Interviewer: How does the starting design sit on its target, a thioredoxin-like fold domain-containing protein from Candidatus Roizmanbacteria?

Target: MIQIQFLTAPGCSECEQAKAVFQEVKRKFPDLKLQIKEVDITTLKGLELAIKHSVLSNPGVIINGELFSSGSLDKEKFISKILSL

Starting binder: SPAEEAFFEEIKETIRRAVRENGVSIETVKRMIDMGGGILIAVVNAQFPNMPDAEVIDRFREIVREIEQ

Modelled complex:
Amino acid sequence: MIQIQFLTAPGCSECEQAKAVFQEVKRKFPDLKLQIKEVDITTLKGLELAIKHSVLSNPGVIINGELFSSGSLDKEKFISKILSL
Amino acid sequence: SPAEEAFFEEIKETIRRAVRENGVSIETVKRMIDMGGGILIAVVNAQFPNMPDAEVIDRFREIVREIEQ
């Protein structure tokens, strides 16, 4: 089980691009176990999580408790990372 | 306003908690401010949509200063 915390905001185009990446990965690797928890970065809980993991801009992608990316999500790097787990 | 002050006190406590647990969290807040404070502005504007960006950033600078003391 790969646990992803996805720090997202309403009206964020880079966040929508990240969601599309998640959906494509689920299609390409249907047996891969991804648990994605979306957190609204504009809440106090979201702010605390962003500070804790050094997320400087949305979206934030935290994989198994470690910061993977802040800002635009690179699809190829993301796929490489999750296949290595 | 009293609602605004209460909210910024909640933010301050949130940051203090993060700093207490991680030791590097205040540097993250400083870097957020240096990058223009987009996340910080969004957090405040979710509750107070009409607060000017400059005012939001000034309030976070004050919070950082208080926490570093």

Designer: Three binder helices cover the target from Ile41 to Asn58. Helix 1 lies along the target's Leu44, Glu48 and Ile51, helix 2 covers Ile51, Ser54 and Leu56, and helix 3 reaches Ile41, Thr42 and Leu47. All structures and binding effects here are computed, not measured.

Interviewer: In the binder, Glu21 on helix 1 sits near the target's Glu48, and Met35 on helix 2 touches Leu56. Is E21V/M35Q an improvement?

Designer: Yes, a predicted improvement, and it becomes the baseline. Val21 makes no steady contact, while Gln35 still reaches Leu56. Removing repulsion between the glutamates probably helps, though the changes come together.

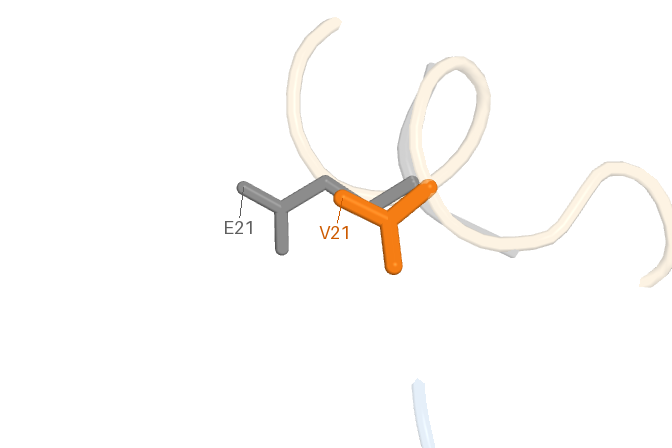
E21V, with no target residue near enough to draw; close-ups show old side chains gray, new ones orange and target residues blue. Throughout, dashed lines are the polar contacts of just the one model drawn; the description keeps to bonds found in a majority of the models.

Interviewer: On helix 1, Thr14 rests against the target's Glu48 and Arg17 forms a salt bridge with it. Does T14A/R17Y hold on more tightly?

Designer: Seemingly not; its modelled grip loosens. Ala14 still meets Glu48, but Tyr17 has no stable partner. Losing the charge pair and threonine's hydroxyl may leave that acid less well accommodated.

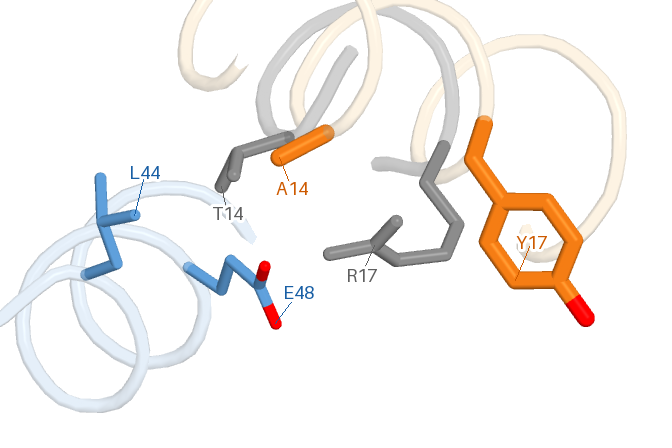
T14A/R17Y beside the target's Leu44 and Glu48.

Interviewer: Phe7 on helix 1 contacts the target's Leu44. On helix 2, Val24 grazes Ser54, and Ser25 grazes Ile51 and Lys52. What should F7Y/V24K/S25A do?

Designer: It is expected to enhance binding, and becomes the baseline. Tyr7 keeps Leu44, Lys24 has no lasting contact, and Ala25 settles against Ile51, as does the binder's Ile15. Better nonpolar cover for Ile51 may explain the gain.

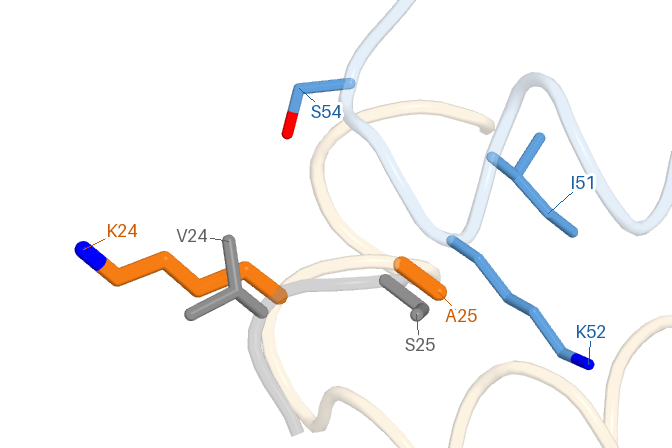
S25A and V24K near the target's Ile51, Lys52 and Ser54.

Interviewer: Ile15 on helix 1 now touches the target's Ile51, Arg17 pairs with Glu48, and Gln35 brushes Leu56. A colleague thinks I15S/R17L/Q35F binds more poorly. Is that so?

Designer: Yes, far more poorly in the prediction. Phe35 rests on Leu56, but Ser15 hardly reaches Ile51 and Leu17 cannot form the salt bridge. Those losses plausibly outweigh the ring's contact.

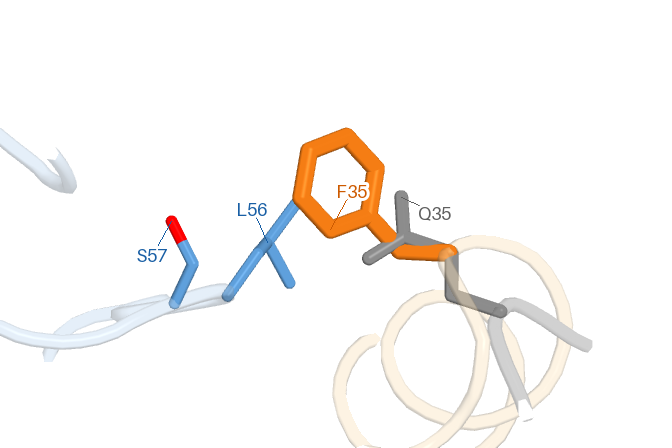
Q35F with the target's Leu56 and Ser57.

Interviewer: On helix 1, Ile11 skims the target's Leu44 and Ala18 meets Ile51. Met32 on helix 2 spans Leu47, Ile51 and Leu56. Does I11V/A18L/M32L improve on the baseline?

Designer: No, it is predicted to be on par. Leu18 extends over Glu48, Ile51 and Lys52, whereas Leu32 keeps only Leu56 and Val11 stays marginal. Gain and loss may cancel.

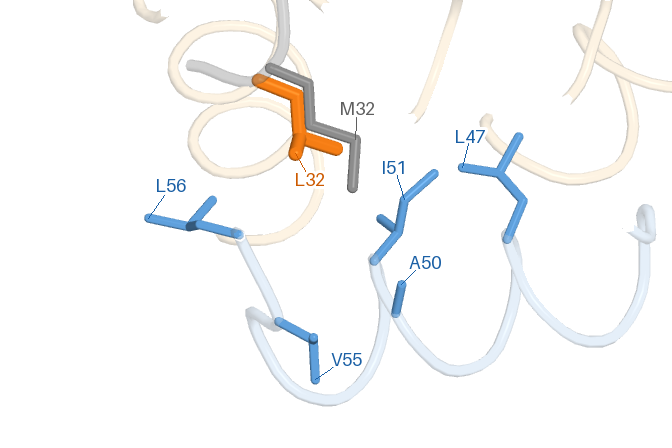
M32L among the target's Leu47, Ala50, Ile51, Val55 and Leu56.

Interviewer: Arg17 pairs with the target's Glu48. Thr28 on helix 2 touches Ile51 and hydrogen-bonds to Ser54, and Leu40 on helix 3 grazes Leu47. Is R17Y/T28V/L40M tighter?

Designer: Seemingly not; its computed grip stays similar. Val28, shaped like threonine, keeps the packing without the hydrogen bond, while Tyr17 and Met40 make no steady contact. Neither polar link appears indispensable, but the contacts don't explain why losing them costs so little.

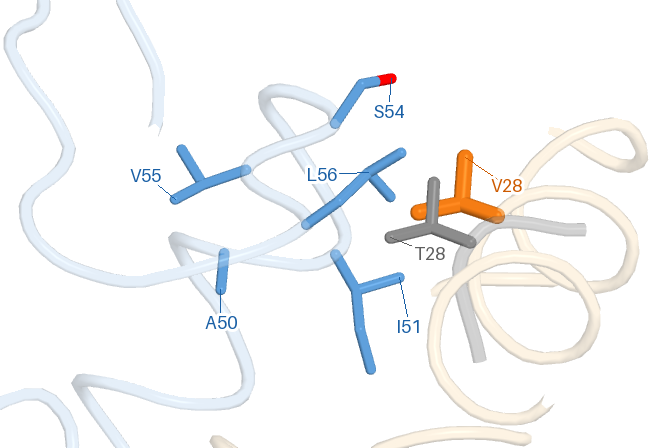
T28V with the target's Ala50, Ile51, Ser54, Val55 and Leu56.

Interviewer: Tyr7 lies on the target's Leu44, and Val21 touches Lys52 in this baseline. What is the expected effect of Y7L/V21L?

Designer: It is expected to diminish binding. Leu7 scarcely reaches Leu44, Leu21 loses Lys52, and the binder's Ile15 and Ala18 come off Ile51. Leucine may lack the ring's reach, leaving helix 1 less well seated.

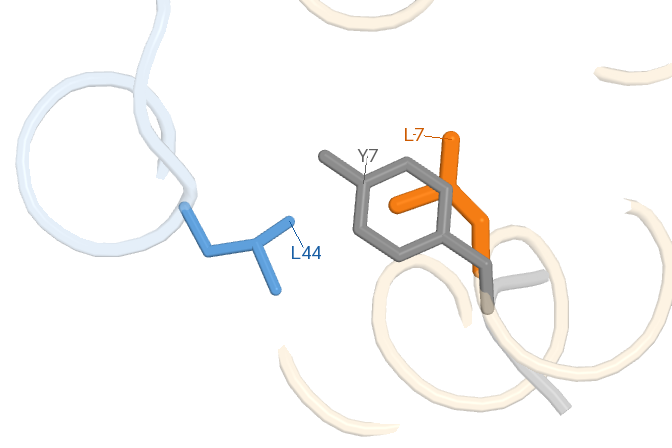
Y7L beside the target's Leu44.

Interviewer: Pro2, at the start of helix 1, has no steady target contact, and Ala18 touches Ile51. Would my colleague be right that P2S/A18V binds more poorly?

Designer: No, it is predicted to bind more strongly, and is carried forward. Ser2 stays clear of the target, while Val18 contacts Glu48, Ile51 and Lys52. Valine probably fills space that alanine leaves open. Leucine reached the same residues without a net gain, but alongside different changes.

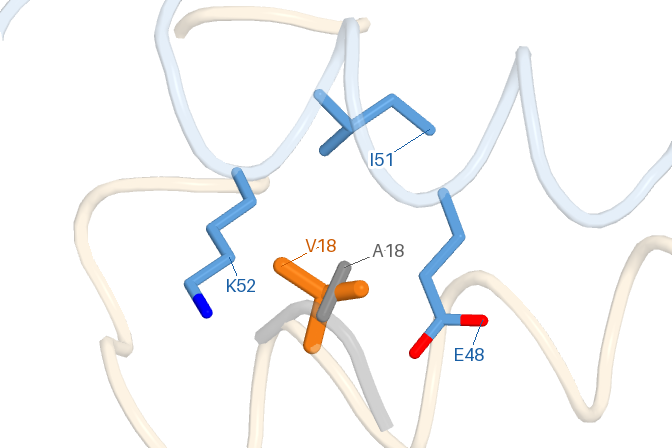
A18V with the target's Glu48, Ile51 and Lys52.

Interviewer: Tyr7 covers the target's Leu44, and Arg31 on helix 2 lies against Leu56. Is Y7D/R31K an improvement?

Designer: No, the prediction is a step backward. Lys31 retains Leu56, but Asp7 loses Leu44. A short, charged side chain is a poor cover for leucine, making that the likelier cause.

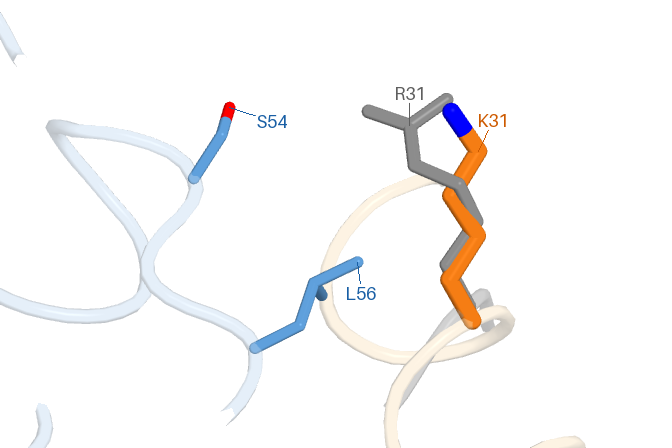
R31K near the target's Ser54 and Leu56.

Interviewer: Thr14 meets the target's Glu48, and Gln35 just brushes Leu56. Does T14H/Q35Y grip more tightly?

Designer: Seemingly not; the predicted hold weakens. Yet His14 hydrogen-bonds to Glu48 and reaches Leu44, and Tyr35 rests on Leu56. These added contacts don't explain the decline.

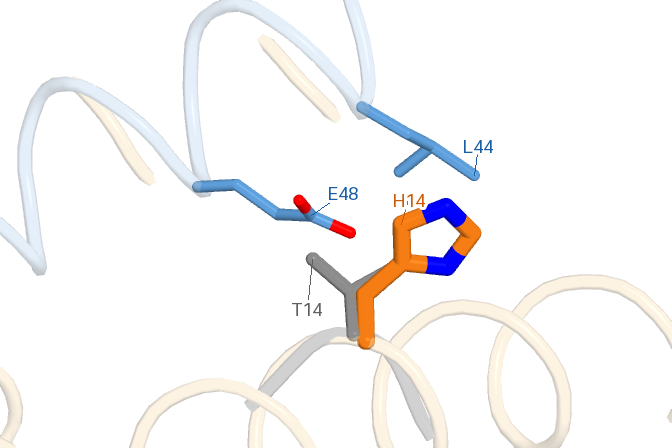
T14H with the target's Leu44 and Glu48.

Interviewer: Ile15 touches the target's Ile51, Arg31 touches Leu56, and Ala42 on helix 3 touches Thr42. What do you expect of I15Y/R31V/A42L?

Designer: Binding is expected to fall sharply. The variant cannot be placed reliably on the target, so its contacts are unknown. Tyrosine and leucine might crowd the interface, and valine may fall short of Leu56, but that is conjecture.

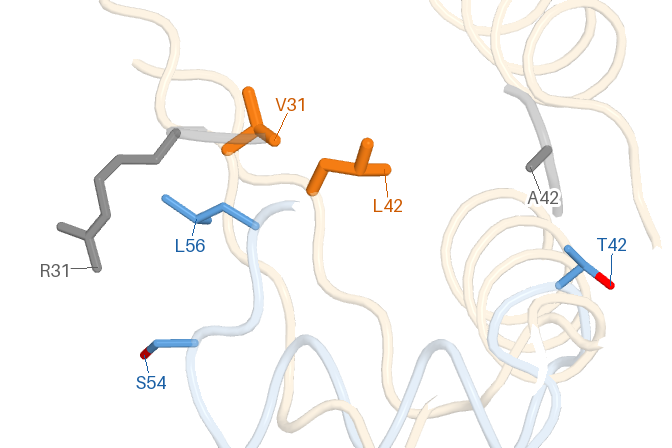
R31V and A42L, laid onto the earlier design's pose, with the target's Thr42, Ser54 and Leu56.

Interviewer: Arg17 pairs with the target's Glu48, and Ile39 on helix 3 nestles against Ile41, Leu56 and Ser57. My colleague suspects R17M/I39A binds more poorly. Do you agree?

Designer: Yes, it is predicted to be much weaker. Neither Met17 nor Ala39 keeps a steady contact. Since an earlier variant tolerates losing Arg17, I suspect the gap left by isoleucine matters more.

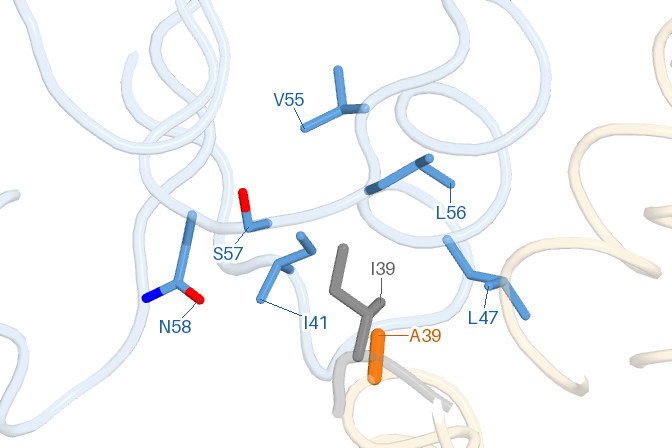
I39A among the target's Ile41, Leu47, Val55, Leu56, Ser57 and Asn58.

Interviewer: Thr14 sits against the target's Glu48, and Ala46 on helix 3 skims Thr42. Does T14S/A46E beat the baseline?

Designer: No, it is a computed step backward. Ser14 touches Glu48 and hydrogen-bonds to it, while Glu46 remains peripheral. Threonine's shape may suit this spot, or the added charge may hurt; the contacts don't settle it.

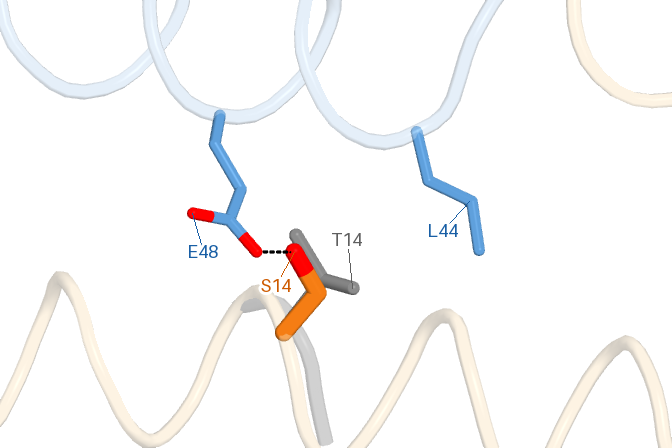
T14S beside the target's Leu44 and Glu48.

Interviewer: Gln35 grazes the target's Leu56, and Val43 on helix 3 contacts Thr42 and Leu47. Does Q35I/V43H hold on more tightly?

Designer: Seemingly not; the modelled grip is similar. Ile35 leans on Leu56. His43 hydrogen-bonds to the backbone of Ile41 and Thr43, and touches Thr42, Thr43, Leu44 and Leu47. The cost of burying a polar ring may offset its new bonds.

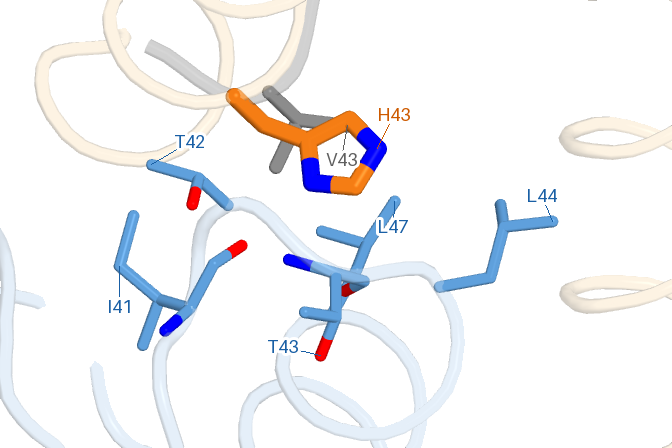
V43H with the target's Ile41, Thr42, Thr43, Leu44 and Leu47.

Interviewer: On helix 1, Glu10 lies against the target's Leu44 and Ile15 against Ile51. How should E10S/I15L affect binding?

Designer: It is expected to diminish it. Leu15 keeps Ile51, but Ser10 hardly reaches Leu44. Glutamate's longer chain probably helps cover that leucine, and the altered branching at position 15 could also matter.

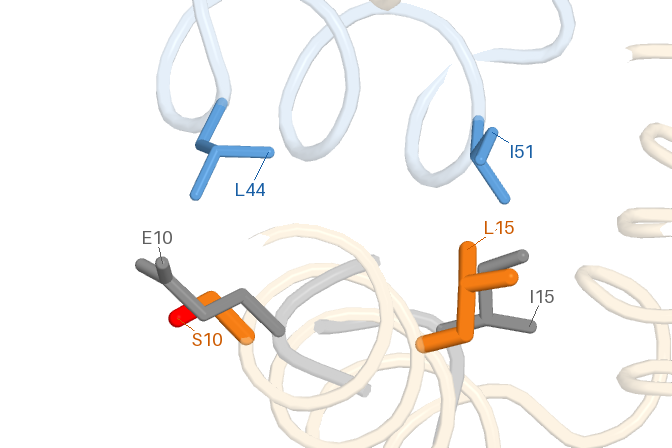
I15L and E10S with the target's Leu44 and Ile51.

Interviewer: Ile11 lightly touches the target's Leu44 and Leu47, and Ala42 meets Thr42. Is my colleague right to think I11V/A42V binds more poorly?

Designer: Yes, according to the prediction. Val11 keeps its faint contacts, while Val42 only grazes the target's Thr42 and Ala9. Position 42 may prefer a small residue, which also fits the leucine variant.

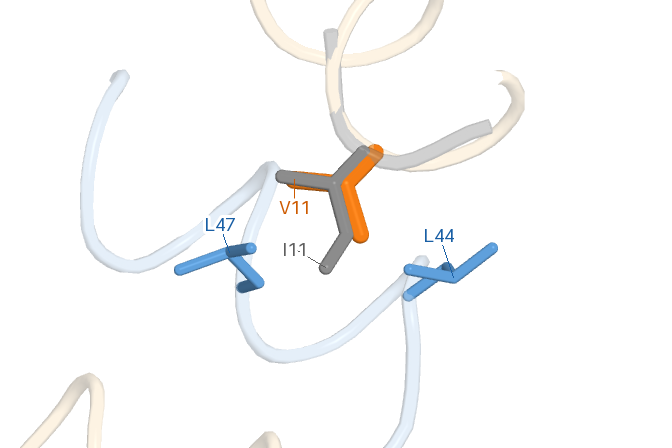
I11V near the target's Leu44 and Leu47.

Interviewer: Which design comes out best overall?

Designer: The one combining E21V/M35Q, F7Y/V24K/S25A and P2S/A18V. It is predicted to bind far better than the start, with a confidently modelled interface.

Final binder: SSAEEAYFEEIKETIRRVVRVNGKAIETVKRMIDQGGGILIAVVNAQFPNMPDAEVIDRFREIVREIEQ

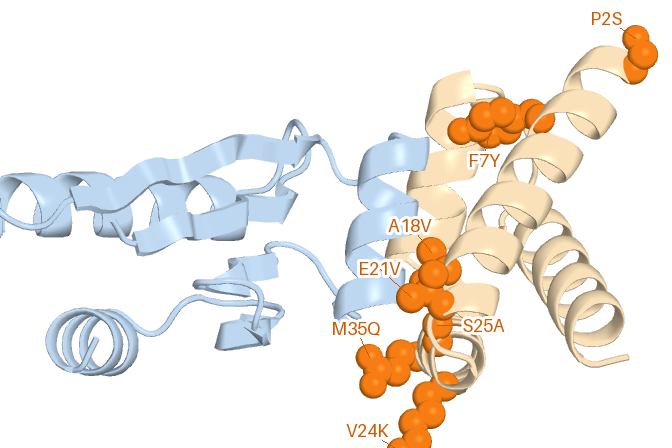
The final complex, target pale blue and binder pale orange, with side chains that differ from the start as orange spheres.

Interviewer: So what does this target want from a binder?

Designer: The predictions favor well-fitted nonpolar cover, though no change is isolated. The target's Ile51 is central, surrounded by the binder's Ile15, Val18, Thr28, Val29 and Met32. Its Leu44 suits an aromatic ring at binder position 7 and a long side chain at 10. Its Leu56 takes Arg31 and the bulky, hydrophobic Ile39, while its Thr42 suits a small Ala42 beside Val43.

Near the target's Glu48, they favor threonine at binder position 14 and a neutral residue at 21. Arg17's salt bridge seems worth keeping, though one variant manages without it. They argue against shrinking Tyr7 or Ile39, replacing Ile15, enlarging Ala42 or putting a ring at 35. Extra contacts or hydrogen bonds do not by themselves bring stronger predicted binding.